Scientist: The target is a bacterial HigA-family addiction module antidote protein: MTDAPVTIGMRPPHPGVFIREEVLEPLDLSVAQAADALGVRRATLSDLVNGKAALSPEMALRIEKAFGMSMDTLLKMQAWFDACAMRDRSDQIAVKRFVPKASAQS

The starting design is a 75-residue minibinder: EEEEETEEERLERRIRQYLAYAVAIYGGDPDAAVTRSELLEAGNRFASELFPSPSSPELVRRLKRILRRGVRLFQ

Predicted starting complex, target first:
Amino acid sequence: MTDAPVTIGMRPPHPGVFIREEVLEPLDLSVAQAADALGVRRATLSDLVNGKAALSPEMALRIEKAFGMSMDTLLKMQAWFDACAMRDRSDQIAVKRFVPKASAQS
Amino acid sequence: EEEEETEEERLERRIRQYLAYAVAIYGGDPDAAVTRSELLEAGNRFASELFPSPSSPELVRRLKRILRRGVRLFQ
Repeated sequence: MTDAPVTIGMRPPHPGVFIREEVLEPLDLSVAQAADALGVRRATLSDLVNGKAALSPEMALRIEKAFGMSMDTLLKMQAWFDACAMRDRSDQIAVKRFVPKASAQS
Repeated sequence: EEEEETEEERLERRIRQYLAYAVAIYGGDPDAAVTRSELLEAGNRFASELFPSPSSPELVRRLKRILRRGVRLFQ
């Protein structure tokens, strides 16, 4: 059976928003409760789950330890979020392709 | 406060967001056109790699159910 290709039509969301919607909400955890479980300040976690702060490697490891989510996969999620956001703003970055003078010594 | 989404709209948004990660990570392009079979494989792989040793079986089951529902929504 051959399916016609489809597109998602949406960018990957901020990883913090994903964590709030797919981890905290299903577990009925408040930000305060989750912050306690992660050993971080409530404000630190609030910034993450509201999309104000990037998911750091340390936070990804804490989430892996507390909730069993792969740190490696979480970091891939952050990387793709950052990449998509930057590509959407590509025209705001004025940089030309570097052109090497020659493959050999000049 | 944001305007209220319907429950169906909220579910569809979350399904698309979940699948967008899968397509980006395993297809290398979040804008890729993929077949339904490719989407299912990417989504299953994403769910399995995100929760390789689940501390909450309910979360894993929920995410995999969302994936299967999401593939059907792309008719």

How does it sit?

Colleague: The complexes are modelled, so every structure and outcome is a prediction rather than a measurement. Binder Y21, F46 and L50 gather around target F18, while arginines on helices 1 and 3 pair with target E21, E22 and E25. A binder loop follows the target's N-terminal stretch. I'll say "target" for its residues; the others are the binder's.

Scientist: Take R16->E + Q17->R + I25->E + L50->R. R16 and Q17 touch target M10, I25 target W80, and L50 target F18, M69 and L74. Is affinity better?

Colleague: No, predicted affinity is much poorer, and no reliable pose emerges. Putting a charge into L50's hydrophobic site is one plausible cause.

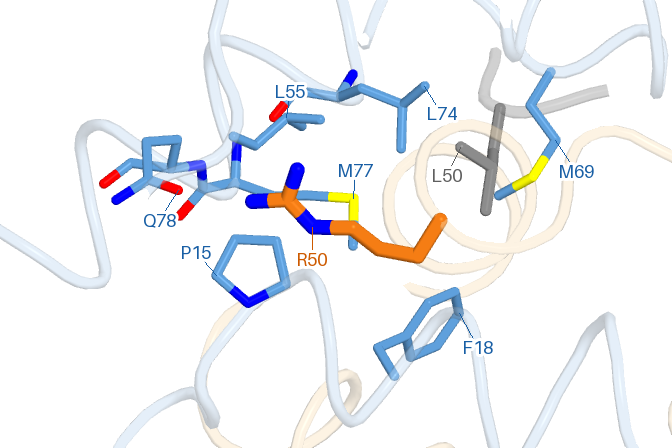
L50->R overlaid on the earlier pose, old side chain gray and new orange, with target residues including F18, M69 and L74 in blue. Only one of the repeated predictions is pictured each time, with dashes for its possible hydrogen bonds; only those that persist from model to model count as bonds in the text.

Scientist: In A20->I + G28->Y + F46->K + F51->Y, the old residues meet target P12, W80 (faintly), F18 and M69, respectively. Is binding preserved, improved or reduced?

Colleague: Greatly reduced, in the prediction. I20 and Y51 add contacts, but K46 holds nothing steadily. Losing the ring against target F18 and M77 probably outweighs those gains.

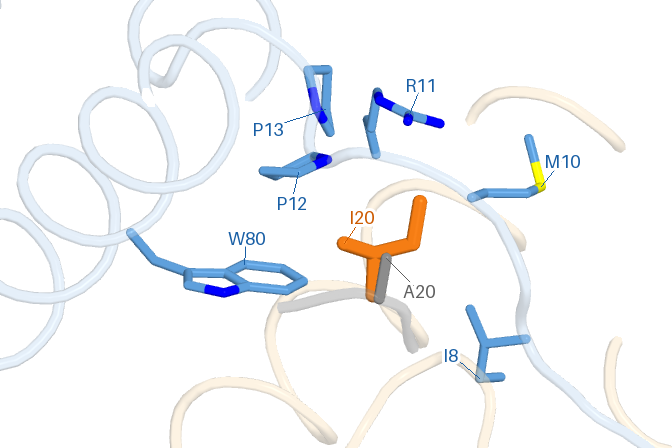
A20->I beside target M10, P12 and W80.

Scientist: How does binding shift with R16->K + V34->L + S56->L + F74->Y? R16 and V34 hydrogen-bond to the backbones of target I8 and V6, F74 lies against both, and S56 grazes target L27.

Colleague: Predicted binding shifts upward, and this mutant becomes the baseline. K16 loses the bond to target I8, but Y74 makes one, presumably through its hydroxyl. L34 keeps its backbone bond, and L56 covers target L27 and F67. The added nonpolar packing may help, though no change is isolated.

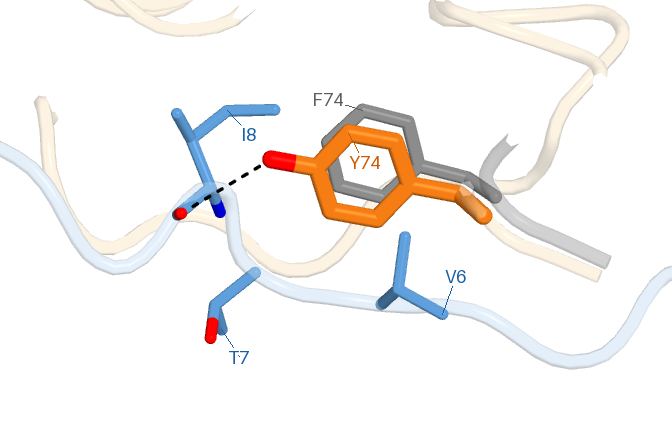
F74->Y beside target V6, T7 and I8.

Scientist: Is Y21->K + E49->M tighter or looser than that baseline? Y21 nestles among target P12, P13, F18 and M77; E49's backbone bonds to target T73.

Colleague: Much looser, as computed, with no dependable placement. Lysine probably cannot replace a ring in that nonpolar hollow.

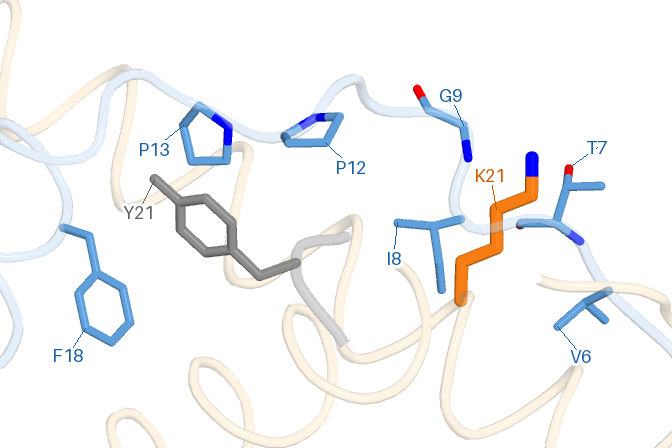
Y21->K overlaid on the earlier pose, near target P12, P13 and F18.

Scientist: A33 touches target P5, and L34 pairs with target V6. How does A33->E + L34->V alter recognition?

Colleague: Predicted recognition worsens. E33 meets target T7 instead and V34 keeps the pairing, while Y21 loses its bond to target H14. The loop may sit less favorably.

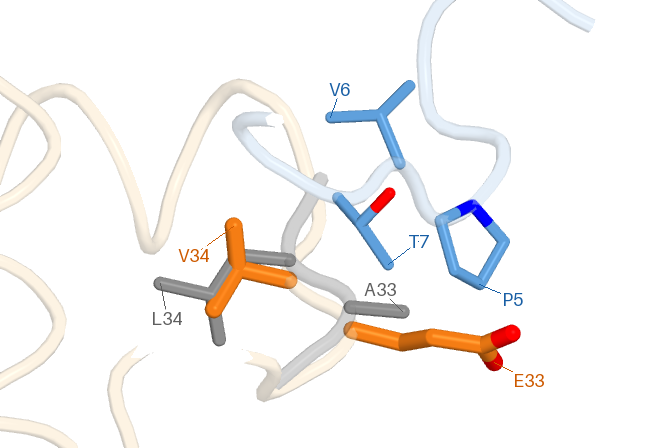
L34->V and A33->E beside target P5, V6 and T7.

Scientist: Does L19->A + F46->Y + E49->D + R62->L give better affinity? The old residues contact target I8, F18, T73 and E22, respectively.

Colleague: No, far poorer affinity is predicted. Y46 misses target F18, and L62 cannot form the salt bridge to target E22. Both losses may matter; D49 retains the backbone bond.

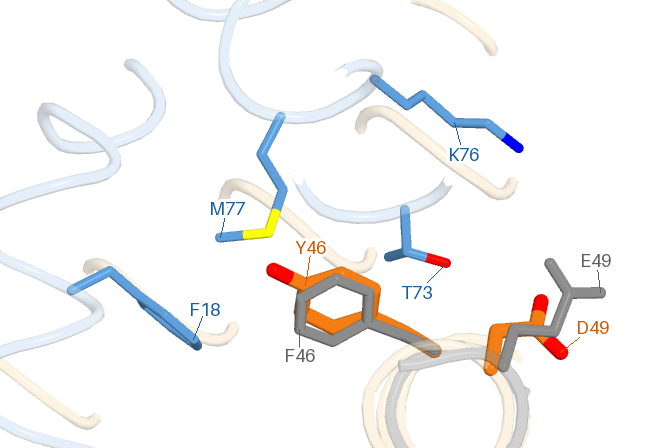
F46->Y and E49->D beside target F18, T73 and M77.

Scientist: K16 touches target I8 and M10, Y21 bonds to target P13 and H14, R36 pairs with target D3, and S37 brushes it. Is binding preserved after K16->R + Y21->W + R36->V + S37->A?

Colleague: Modelled binding is reduced. W21 reaches more residues but drops the target H14 bond, and V36 gives up target D3. Extra bulk apparently doesn't repay the lost polar contacts.

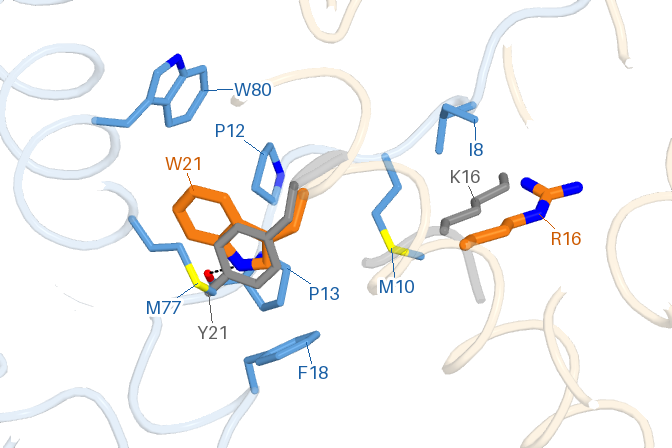
Y21->W and K16->R beside target M10, P13, F18 and W80.

Scientist: L34 pairs with target V6, and L56 covers target L27 and F67. Does reverting them, L34->V + L56->S, shift binding?

Colleague: Downward, by prediction. The backbone pairing survives, but S56 leaves its patch. That suggests L56 is useful, although V34 could share the blame.

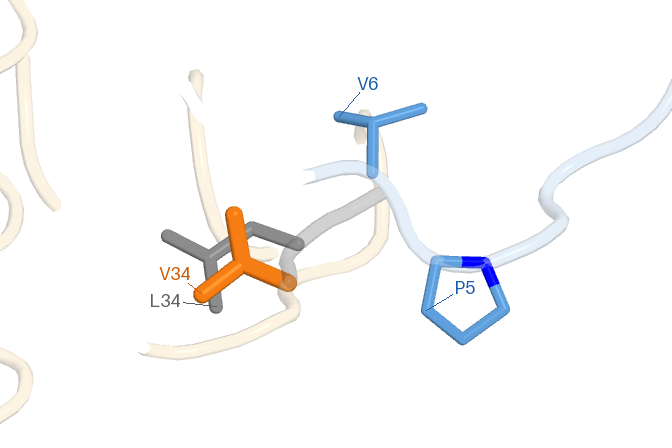
L34->V beside target P5 and V6.

Scientist: R10 forms a salt bridge with target E25; T35 rests on target D3 and P5. Is R10->N + T35->F tighter or looser?

Colleague: Predicted to be far looser, without a trustworthy pose. Asparagine removes a charge, and phenylalanine may crowd the target's N-terminal stretch.

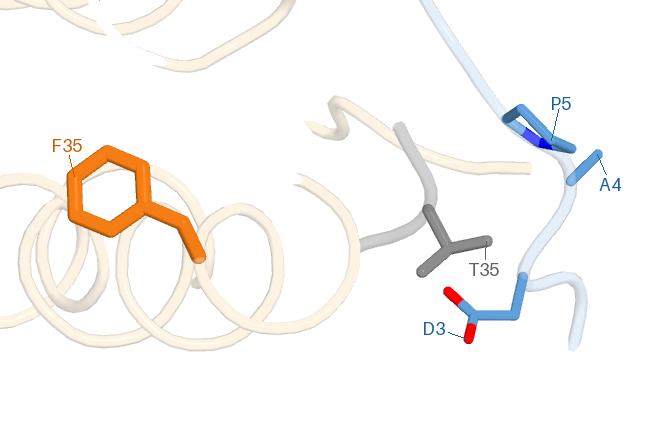
T35->F overlaid on the earlier pose, near target D3, A4 and P5.

Scientist: What happens to recognition with K16->I + A33->W + R62->Y + I66->N? K16 touches target I8 and M10, A33 target P5, and R62 target E22, which I66 grazes.

Colleague: It worsens sharply in the model. W33 spreads along target P5 to T7, but Y62 loses both the salt bridge and target P26. Polar N66 might also unsettle helix 3.

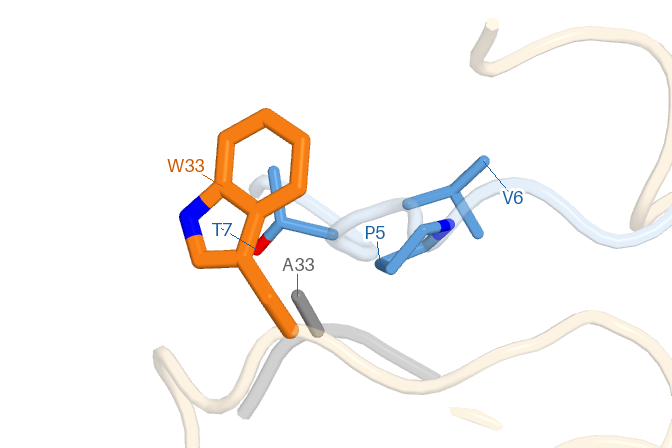
A33->W beside target P5, V6 and T7.

Scientist: V23 leans on target I8, and T35 on target D3 and P5. Does V23->A + T35->V improve affinity?

Colleague: No, computed affinity is much poorer. A23 hardly reaches target I8, V35 disengages, and R62's salt bridge disappears too. This region seems to need a close fit.

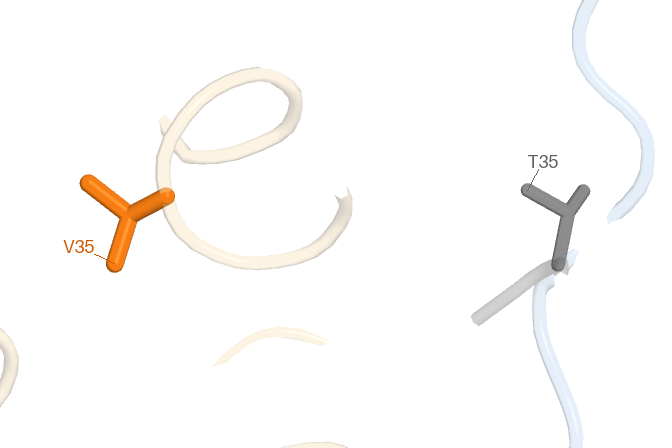
T35->V with the old binder overlaid on the new pose and no target residue near enough to draw.

Scientist: Now A20->Y + A33->L + S55->F + R62->F. A20 skims target P12 and S55 target F67; A33 touches target P5, and R62 target E22. Is binding improved or reduced?

Colleague: Reduced, as predicted. Y20 hydrogen-bonds to target W80, and L33 and F55 add packing, but F62 disengages and Y21 loses target P12 and H14. Y20 may be competing with its neighbor.

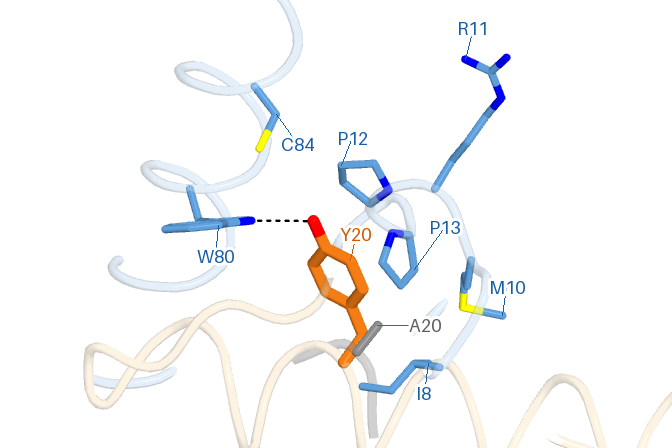
A20->Y beside target P12, P13 and W80.

Scientist: Which way does L34->K + S37->F + E49->I + L50->G move binding? The old residues meet target V6, D3 (lightly), T73 and the F18 patch.

Colleague: Steeply downward in the prediction, leaving the pose uncertain. Glycine removes L50's hydrophobic side chain and may loosen helix 2.

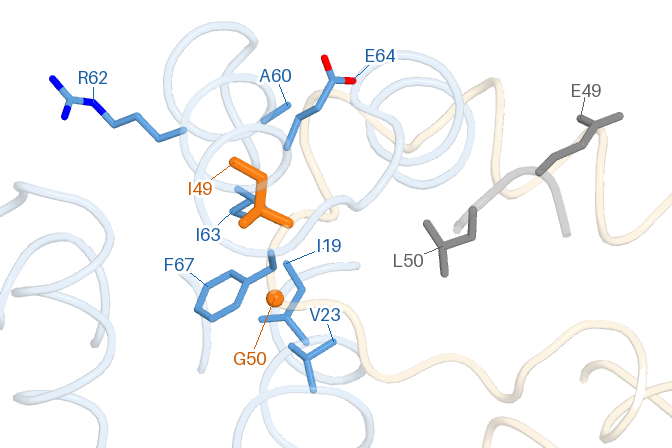
L50->G and E49->I overlaid on the earlier pose, with target V23, I63 and F67.

Scientist: E3 has no lasting target contact, and E49's backbone bonds to target T73. Is E3->P + E49->D tighter or looser?

Colleague: Tighter, by prediction, and both changes join the baseline. P3 still makes no steady contact and D49 keeps the same bond, so the contacts don't explain the gain.

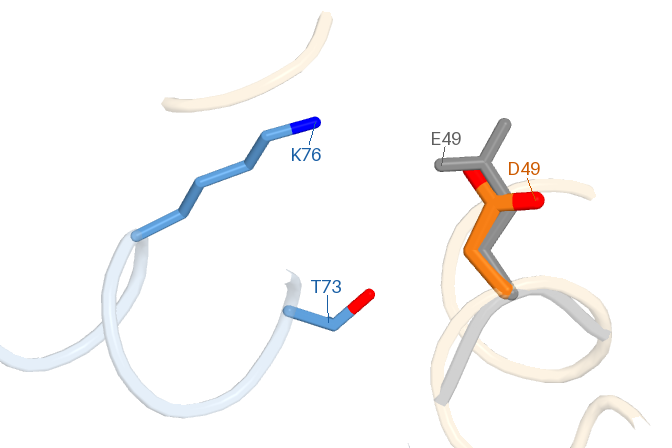
E49->D beside target T73 and K76.

Scientist: A33 touches target P5; R36 bonds to target T2 and forms a salt bridge with target D3. How does A33->P + R36->L affect recognition?

Colleague: Modelled recognition worsens greatly. P33 keeps its contact, but L36 only grazes target D3 and A4. That acidic end probably needs a positively charged partner.

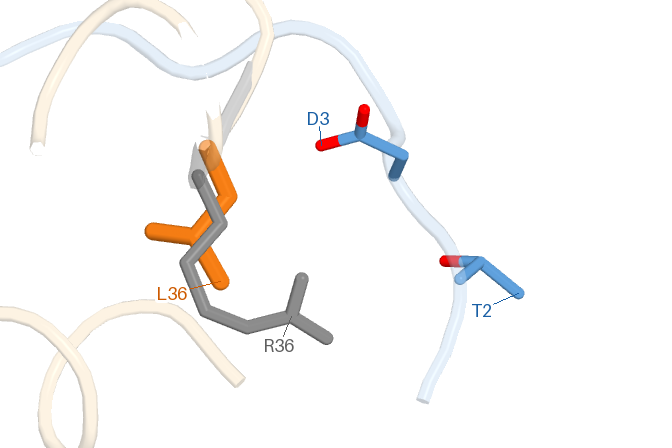
R36->L beside target T2 and D3.

Scientist: Does Y21->A + A24->I + F46->R + Y74->R raise affinity? Y21 and F46 share target F18 and M77, A24 meets target W80, and Y74 target V6 and I8.

Colleague: No, expected affinity is far poorer, and no convincing complex forms. Removing three aromatic rings likely strips out much of the hydrophobic interface.

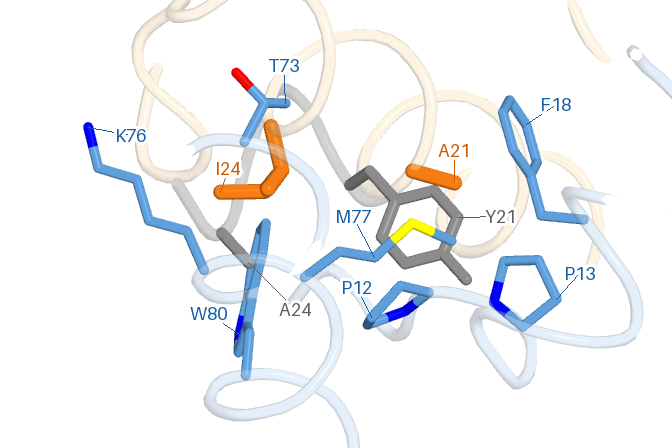
Y21->A and A24->I beside target F18, M77 and W80.

Scientist: Y21 bonds to the backbone of target P13 and H14, A33 touches target P5, and E4 and P57 lack steady contacts. Is binding preserved following E4->D + Y21->F + A33->P + P57->A?

Colleague: It's predicted to be greatly reduced. F21 keeps the ring packing but loses both hydrogen bonds, and D31 loses its salt bridge to target R11. That points to the hydroxyl, though P33 may also distort the loop.

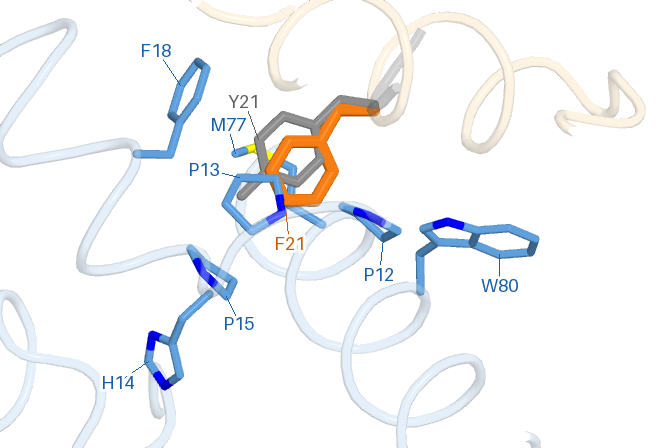
Y21->F beside target P13, H14 and F18.

Scientist: How does binding shift with Y21->T + P52->T + S53->H + Y74->W? Y21 fills its hollow, P52 touches target S70, S53 grazes target G68, and Y74 bonds to target I8.

Colleague: Far downward, as computed. T21 touches only target M77 and W80, T52 leaves target S70, and H53 meets target G68. W74 still lies against target I8, but both tyrosines' hydrogen bonds are gone, a likely cost.

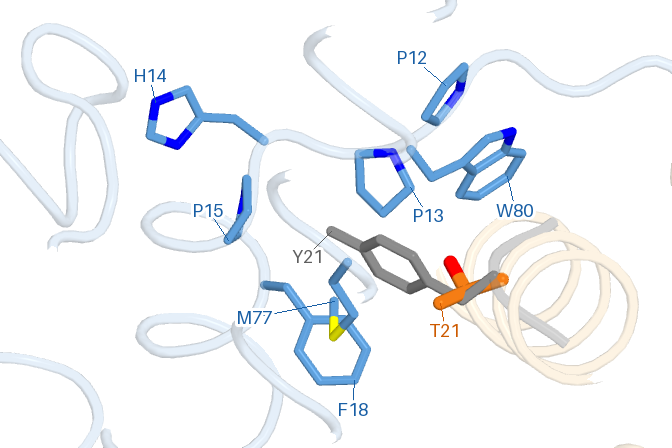
Y21->T beside target P13, H14, M77 and W80.

Scientist: L34 pairs with target V6, and L56 covers target L27 and F67. Is L34->P + L56->I a tighter or looser mutant?

Colleague: Much looser, in the prediction. Both positions keep their partners, so local contacts don't explain it. Elsewhere, the links from R10 to target E21 and Y21 to target H14 vanish, perhaps reflecting altered seating.

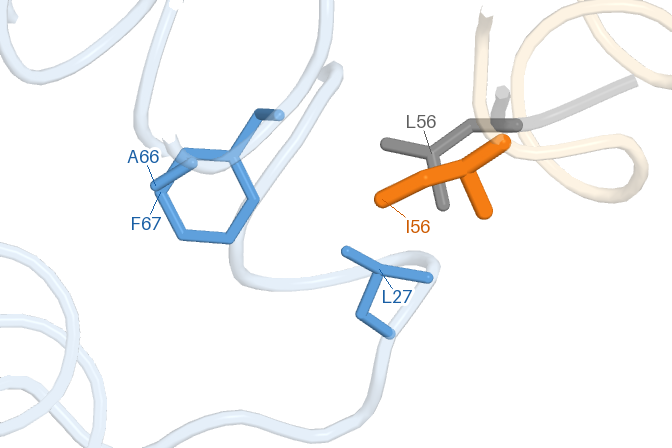
L56->I beside target L27, A66 and F67.

Scientist: Which design comes out best overall?

Colleague: The one carrying E3->P + R16->K + V34->L + E49->D + S56->L + F74->Y, predicted to bind far better than the start, with a confidently modelled interface: EEPEETEEERLERRIKQYLAYAVAIYGGDPDAALTRSELLEAGNRFASDLFPSPSLPELVRRLKRILRRGVRLYQ

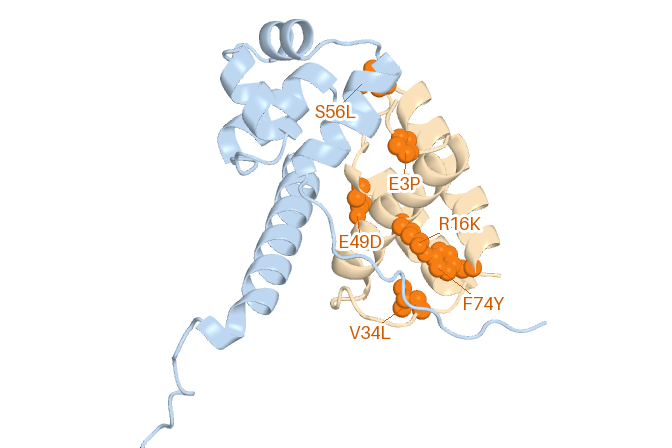
The final complex, target pale blue and binder pale orange, with side chains that differ from the start as orange spheres.

Scientist: What does this target want from a binder?

Colleague: The predictions favor a hydrophobic center of Y21, F46 and L50 around target F18, with leucine at 56 covering target L27 and F67. Tyrosine suits 21 and 74, where it both packs and hydrogen-bonds to the target's backbone. Along the target's N-terminal stretch, they favor V23 and a close-fitting A33, L34 and T35. Around the edge, they favor arginines at 10, 36 and 62, facing target E25, D3 and E22.

They argue against charges in the hydrophobic center, replacing Y21, proline at 33 or 34, and trading salt bridges for bulk, since added contacts often accompany weaker predicted binding. Every mutant combines several changes, so each single-position preference remains an inference.